# Mutating a nanobody against Grifin

Target, Grifin: MALQFEAFCAGGLAPGWSLTVQGHADAGEDKFEINFLTDAGDIAFHVKPRFSSATVVGNAFQGGRWGQEEVSSVFPLTLGEPFEVEVSADTEHFHIYAQEQKVLQFPHRHRPLATITRVRVLSDHQLAQVELAKRGLSWGDGGY

Starting nanobody (both chains numbered sequentially): EVQLVESGGGLVQAGGSLRLSCVASGIDISISLTAWYRQPPGNERDWVATILDDVTRYADSVKGRFTVSRDNAKNTLYLQMNSLEPEDTATYYCWDQDYDIWGQGTLVTVSS

Co-folded model of the target and the binder:
């Protein structure tokens, strides 16, 4: 898979940050993932849609080890079709939507959230848009 | 084809040094999160060191003795191991997080 998008969360991650990815599932199976990273290279949250099993997997990677997978069988993605995936964070969870359908809720395993400073999107699929934004009523200034 | 190949392992006396290499094919190692792991005989793989951009991180057991680096022109990851101890005896693997791929490993044996 190729790195298609990388961005830094200024001041680190906080509740109200979201990532939206739009693309076309035009490559092989299991050719897309999203990683939220610390500055030390730990993966605070890994999200991978698996076309091969029709599942979405969430996990974390710390100290050189993967944790327990959280697996969802809610899989609204189809090879050969456009897709939209959204990942948002609140105080307790990451929330994953695909095609505007709730797919996975992942309790935060890495705290404080402010130490999560980088988002990477790896994909062989063609991506149309990737947007990392700070959203929500509590941000006051529009968050862009 | 995406491939990682380790080399540079061998037998060394305690207090000695070795440099391991991991040559990548089909991956641009300069933009990947890459790491060294080791598997001591009869044990699970343990993390050794990680590099992303020029930021490096080390397991406590190797800090100050081991240095991870890369040569982007050769698409190669290195592990410089100094002040080796018998406890460093293991098969050493390189790993690329972006492709979730492992090399075949290179054996390091540290004798007393």
């Amino acid at each position: 898979m190729a790195l298609q998008f990388e961005a830094f969360c200024a001041g680190g991650l906080a509740p109200g940050w979201s990532l939206t990815v739009q693309g076309h599932a035009d490559a092989g199976e299991d050719k897309f993932e999203i990683n939220f990273l610390t500055d030390a290279g730990d993966i605070a949250f890994h999200v991978k849609p698996r076309f091969s099993s029709a599942t979405v997997v969430g996990n974390a990677f710390q100290g050189g080890r993967w944790g327990q997978e959280e697996v969802s069988s809610v899989f609204p993605l189809t090879l050969g079709e456009p897709f939209e995936v959204e990942v948002s964070a609140d105080t307790e969870h990451f929330h994953i939507y695909a095609q505007e359908q709730k797919v996975l809720q992942f309790p935060h395993r890495h705290r404080p959230l402010a130490t999560i400073t980088r988002v990477r999107v790896l994909s062989d699929h063609q991506l149309a848009q990737v947007e990392l934004a700070k959203r929500g009523l509590s941000w006051g200034d529009g968050g862009y | 084809e995406v491939q990682l190949v380790e080399s540079g392992g061998g037998l060394v006396q305690a207090g000695g040094s070795l440099r391991l290499s991991c040559v990548a094919s089909g991956i641009d190692i300069s933009i990947s999160l890459t790491a060294w792991y080791r598997q001591p005989p009869g044990n699970e793989r343990d993390w050794v060191a990680t590099i992303l951009d020029d930021v490096t991180r080390y397991a406590d057991s190797v800090k100050g003795r081991f240095t991870v680096s890369r040569d982007n022109a050769k698409n190669t990851l290195y592990l410089q191991m100094n002040s080796l101890e018998p406890e460093d005896t293991a098969t050493y693997y390189c790993w690329d997080q972006d492709y979730d791929i492992w090399g075949q490993g290179t054996l390091v044996t540290v004798s007393s």

Every verdict on binding comes from scoring a predicted interface, so structures and outcomes alike are computed, not measured.

## Round 1

Mutating the nanobody's aspartate 53 to glutamate, in CDR2, is expected to hurt. Neither the starting design nor this longer acid yields a reliable placement on Grifin, so contacts cannot explain the difference. The starting design remains the current lead.

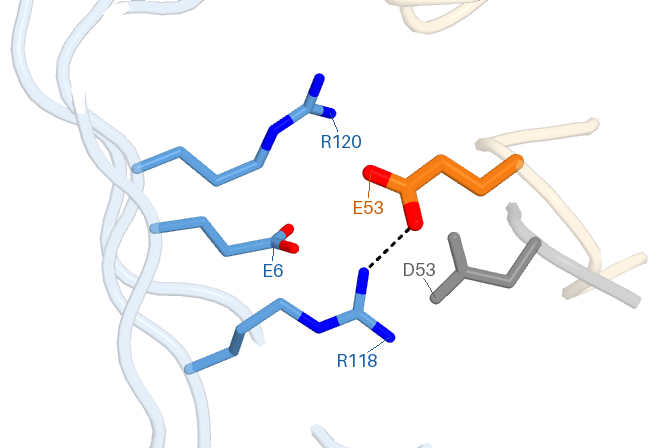
Aspartate 53 (gray) to glutamate (orange), with target Glu6, Arg118 and Arg120 in blue. Only one of the repeated predictions is pictured each time, with dashes for its possible hydrogen bonds; some don't hold up in repeat predictions, and the text doesn't count them.

## Round 2

With leucine 52 to isoleucine in CDR2, the nanobody is predicted to bind more tightly. A well-defined complex now emerges, with Ile52 resting against target Arg118 and Arg120. The two side chains are equal in size, so branching nearer the backbone probably suits this surface. The mutant becomes the current lead.

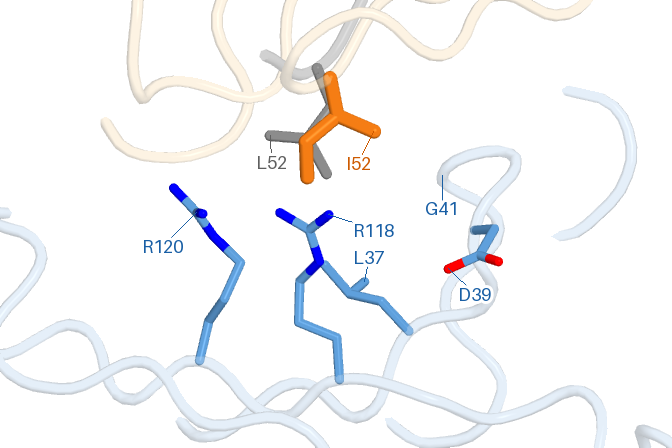
Leucine 52 to isoleucine, with target Leu37, Arg118 and Arg120.

## Round 3

Aspartate 53 to glycine has a strongly negative predicted effect. In the lead, Asp53 forms a salt bridge with target Arg118, whereas the mutant cannot be placed reliably. Glycine removes the charge and may also loosen the loop.

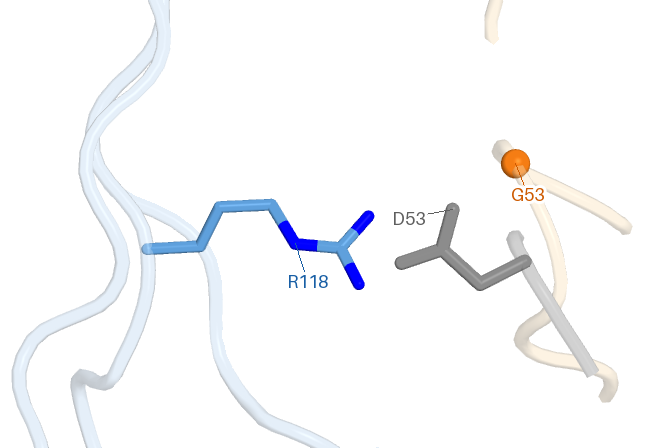
Aspartate 53 to glycine, with target Arg118.

## Round 4

In CDR3, glutamine 97 to isoleucine is inferior by the score. Gln97 lies against target Ile43, and without it the docking becomes uncertain. Despite that hydrophobic neighbour, the position may need a polar tip.

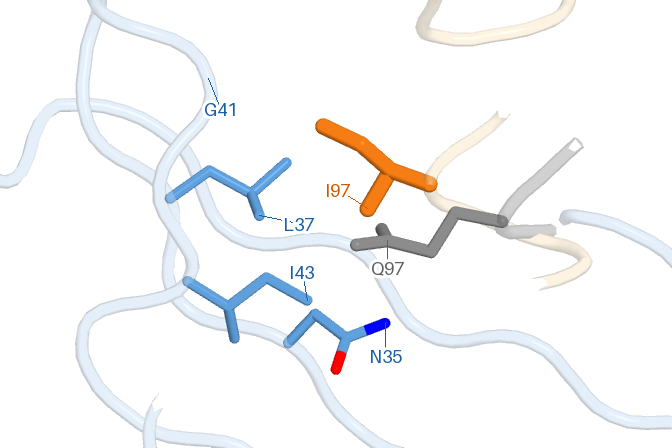
Glutamine 97 to isoleucine, with target Asn35, Leu37 and Ile43.

## Round 5

Valine 55 to isoleucine, in CDR2, is expected to help greatly. Val55 touches target Asp39 and Ala40, while Ile55 keeps only Ala40, so these contacts do not account for the gain. The extra carbon may simply fit this target loop more snugly. The lead now carries Ile52 and Ile55.

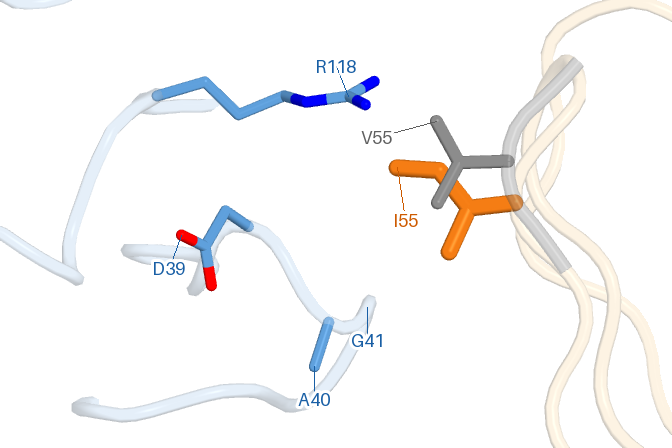
Valine 55 to isoleucine, with target Asp39, Ala40 and Gly41.

## Round 6

Combining arginine 57 to methionine, glutamine 97 to leucine and tyrosine 99 to valine gives a design predicted to bind far more weakly. In the lead, CDR2's Arg57 leans on target Ala40 and CDR3's Tyr99 on target Met1. Gln97 now hydrogen-bonds to target Glu33 and Asn35 besides touching Ile43. The mutant has no dependable placement. Leucine cannot make those side-chain hydrogen bonds, a plausible cost, but no single mutation can be blamed.

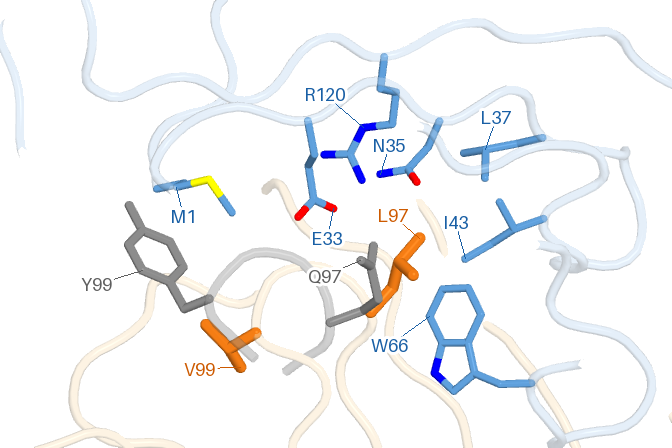
Glutamine 97 to leucine and tyrosine 99 to valine, with target Met1, Glu33, Asn35 and Ile43.

## Round 7

Isoleucine 55 to leucine is far inferior by the score. Ile55 sits against target Ala40, but leucine only grazes target Asp39, Gly41 and Arg118. Farther away, binder Asp98 loses its backbone hydrogen bond to target Met1. Since valine and leucine both trail isoleucine, size and branching appear to matter together.

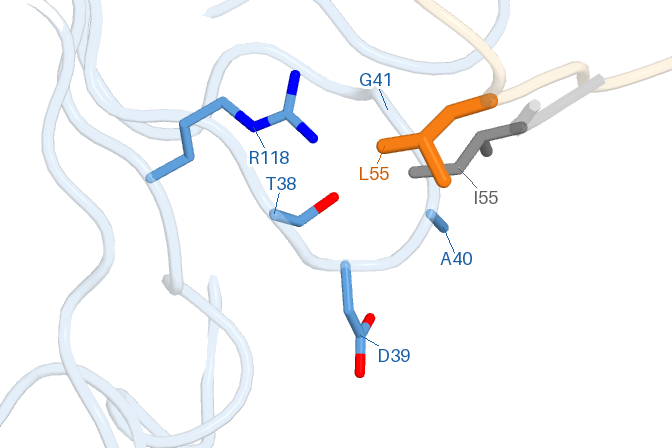
Isoleucine 55 to leucine, with target Asp39, Ala40, Gly41 and Arg118.

## Round 8

Together, isoleucine 52 to tyrosine, aspartate 53 to serine and tyrosine 99 to asparagine are expected to hurt badly. Where Ile52 touches target Arg120, Tyr52 spreads over target Leu37, Arg118 and Arg120 and hydrogen-bonds to Glu6 and Arg120. Asn99 trades packing against target Met1 for a hydrogen bond to its backbone. However, Ser53 merely brushes target Arg118, with no salt bridge, and binder Asp98 loses its backbone bond to Met1. These losses may outweigh the new contacts, though the three effects cannot be separated.

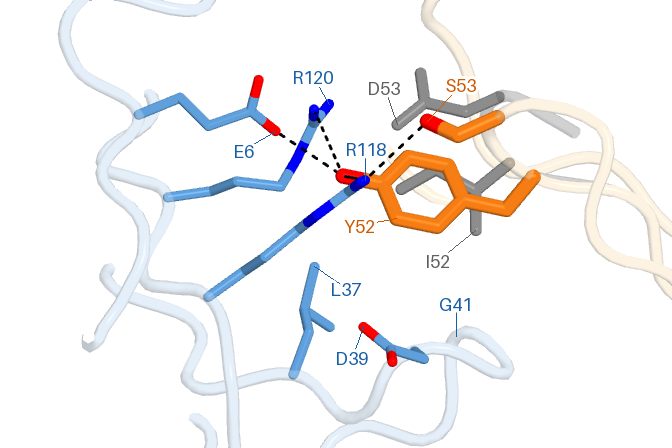
Isoleucine 52 to tyrosine and aspartate 53 to serine, with target Glu6, Leu37, Arg118 and Arg120.

## Round 9

For leucine 33 to glutamine, in CDR1, the predicted effect is sharply negative. Binder Leu33 makes a hydrophobic contact with Ile43 on a target strand, and with glutamine the complex is poorly defined. An amide is probably a poor partner for this nonpolar patch.

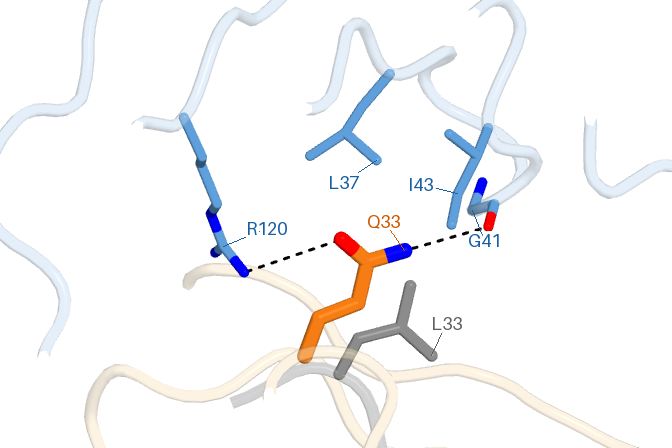
Leucine 33 to glutamine, with target Leu37 and Ile43.

## Round 10

After mutation of isoleucine 52 to serine, the design is predicted to bind much more weakly. Ile52 lies along target Arg120, while the serine variant finds no convincing fit. A small hydroxyl side chain likely offers too little surface for packing.

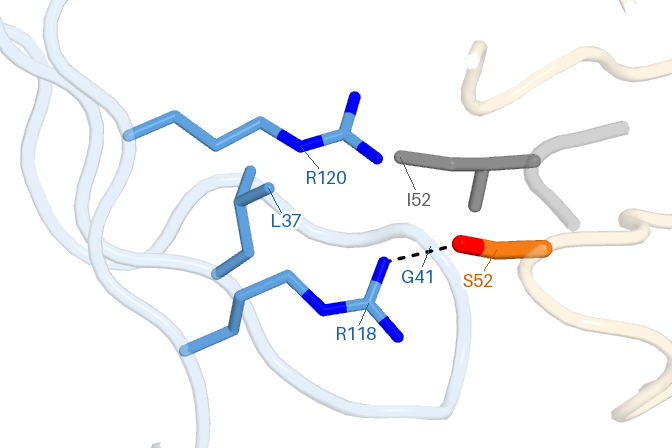
Isoleucine 52 to serine, with target Leu37, Arg118 and Arg120.

## Round 11

A design combining leucine 33 to phenylalanine, threonine 34 to leucine and glutamine 97 to lysine is superior by the score. Phe33 extends leucine's contact with target Ile43 to Leu37 and Phe61, covering more of the hydrophobic patch. Lys97 stays against target Ile43 and replaces hydrogen bonds to target Glu33 and Asn35 with a salt bridge to Glu33. Binder position 34, in CDR1, has no consistent target contact before or after. Elsewhere, binder Ile55 gains contact with target Asp39, and binder Arg57 with target Asp42.

Both broader packing and charge pairing could contribute, but neither is tested alone. All three mutations enter the current lead.

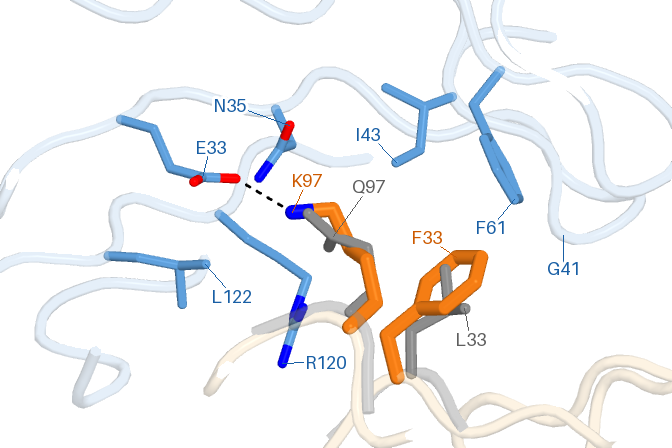
Glutamine 97 to lysine and leucine 33 to phenylalanine, with target Glu33, Ile43 and Phe61.

## Round 12

Arginine 57 to glutamine leaves predicted binding about the same. Arg57 lies against target Asp42 and forms a salt bridge with it. Gln57 instead hydrogen-bonds to Asp42 and to the backbone of target Ala40, which it also touches. These neutral bonds seem to compensate for the lost charge pair. The lead keeps arginine.

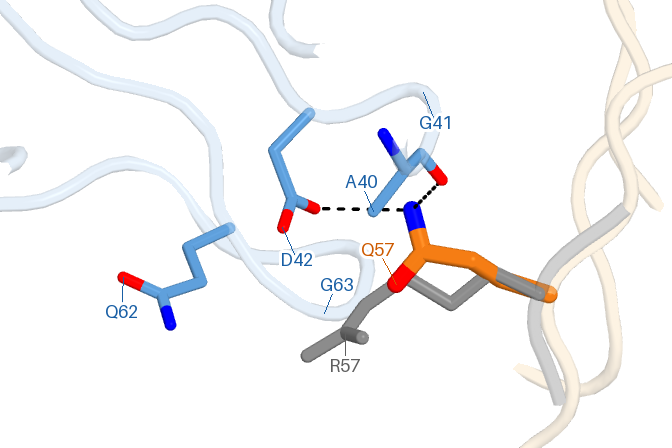
Arginine 57 to glutamine, with target Ala40 and Asp42.

## Round 13

The joint predicted effect of phenylalanine 33 to asparagine, threonine 50 to asparagine and isoleucine 52 to leucine is strongly negative. In the lead, Phe33 covers the hydrophobic patch, CDR2's Thr50 skims target Gly41, and Ile52 meets target Leu37 and Arg120. The mutant's docking is uncertain. This agrees with earlier results for a polar residue at 33 and leucine at 52, without isolating either.

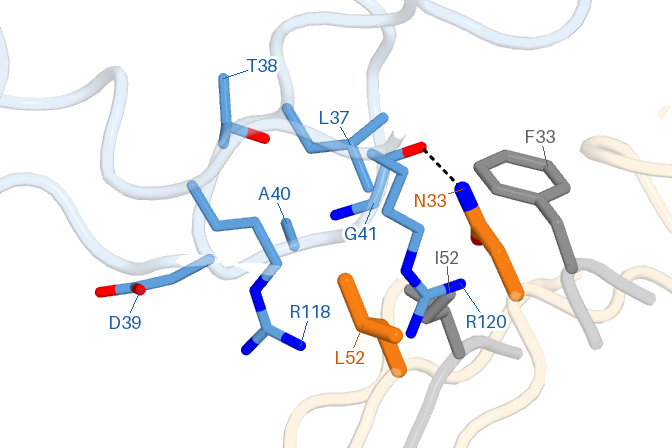
Isoleucine 52 to leucine and phenylalanine 33 to asparagine, with target Leu37, Gly41 and Arg120.

## Round 14

Tyrosine 99 to proline is expected to hurt greatly. Tyr99 rests on target Met1, whereas proline makes no lasting contact. Neighbouring binder Asp98 loses both its backbone bond to Met1 and its salt bridge to target Arg120, and ends up near the like-charged target Glu33. Binder Ile55 also leaves target Asp39. Proline's constrained backbone may reshape CDR3, spreading the damage beyond one side chain.

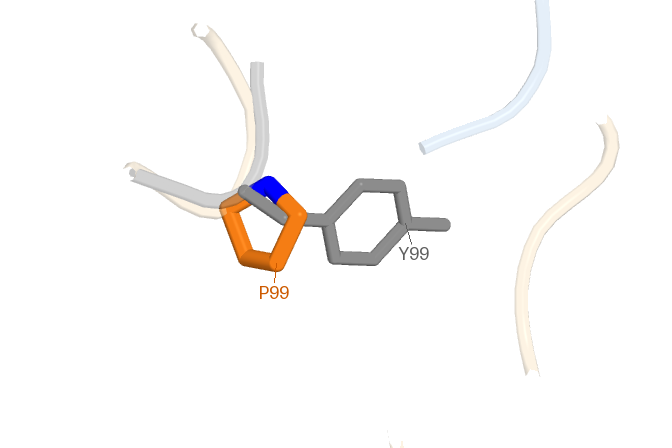
Tyrosine 99 to proline, with the old binder overlaid on the new pose.

## Round 15

By the score, isoleucine 31 to leucine in CDR1 is roughly neutral. Both residues contact target Leu3 and hydrogen-bond through their backbone to target Arg120, although binder Ile55 loses target Asp39 in the mutant. A backbone bond needs no particular side chain, which may explain the tolerance. Ile31 stays.

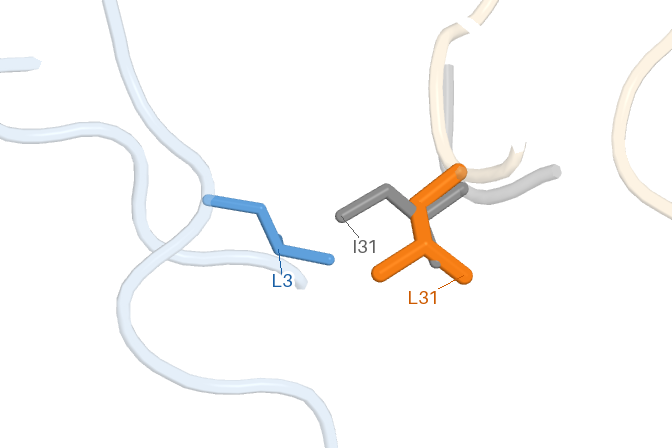
Isoleucine 31 to leucine, with target Leu3.

## Round 16

With arginine 57 to tyrosine, the nanobody is predicted to bind far more weakly. The salt bridge to target Asp42 disappears, and the ring settles on target Ala40 and Gly41. Binder Ile55 loses target Asp39 and Ala40. Unlike glutamine, tyrosine supplies no replacement bond to Asp42, and its bulk may displace Ile55.

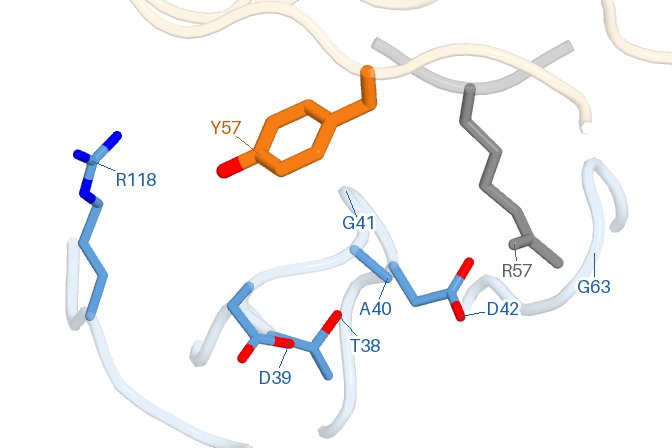
Arginine 57 to tyrosine, with target Asp39, Ala40, Gly41 and Asp42.

## Round 17

Isoleucine 31 to tyrosine, isoleucine 55 to arginine and aspartate 98 to methionine give a design far inferior by the score. In the lead, Ile31 touches target Leu3, and Ile55 target Asp39 and Ala40. Asp98 bonds to target Met1 and Arg120 and lies against target Leu122. No trustworthy complex remains, perhaps because all three CDRs are disturbed at once, and each mutation's share is unknown.

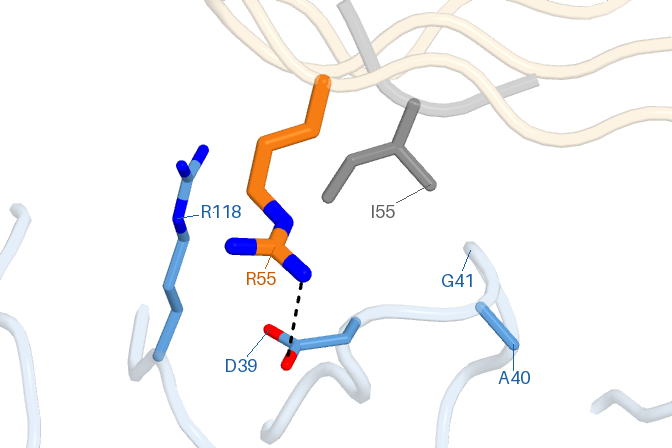
Isoleucine 55 to arginine, with target Asp39, Ala40 and Arg118.

## What the predictions favor

The best design comes from round 11 and is predicted to bind far more tightly than the start, in a confidently modelled complex. It carries leucine 33 to phenylalanine, threonine 34 to leucine, leucine 52 to isoleucine, valine 55 to isoleucine and glutamine 97 to lysine.

Final nanobody: EVQLVESGGGLVQAGGSLRLSCVASGIDISISFLAWYRQPPGNERDWVATIIDDITRYADSVKGRFTVSRDNAKNTLYLQMNSLEPEDTATYYCWDKDYDIWGQGTLVTVSS

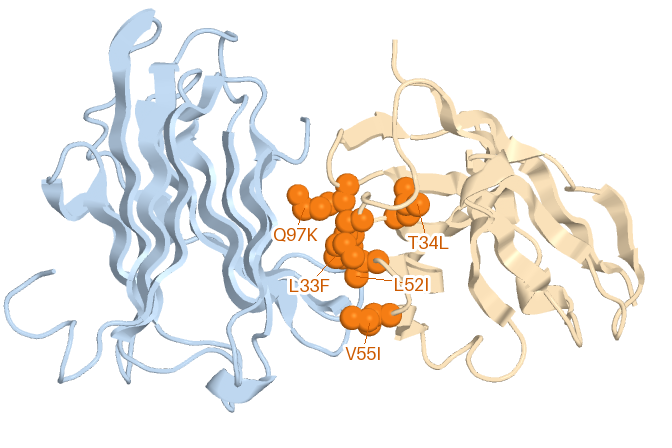
The final complex, with Grifin pale blue, the nanobody pale orange and mutated side chains as orange spheres.

The predictions favor hydrophobic cover for Grifin's Leu37, Ile43 and Phe61, supplied here by binder Phe33. Isoleucine is preferred at binder positions 52 and 55, where even leucine falls short, while position 31 accepts either. Three unmutated binder residues add support: Trp95 meets target Phe61, framework Trp47 lies over target Gly63 and Gly64, and framework Tyr37 hydrogen-bonds to the Gly64 backbone.

Around this core, they favor complementary polar pairs: binder Asp53 with target Arg118, binder Arg57 or Gln57 with target Asp42, binder Lys97 with target Glu33, and binder Asp98 with target Arg120. The last two pairs are never tested in isolation. Binder Asp98 and Tyr99 also hold the target's N-terminal Met1.

The predictions argue against glutamine at binder position 33, serine at 52, glycine at 53, tyrosine at 57, isoleucine at 97 and proline at 99. Overall, they favor closely fitting nonpolar side chains with the surrounding polar pairs kept intact.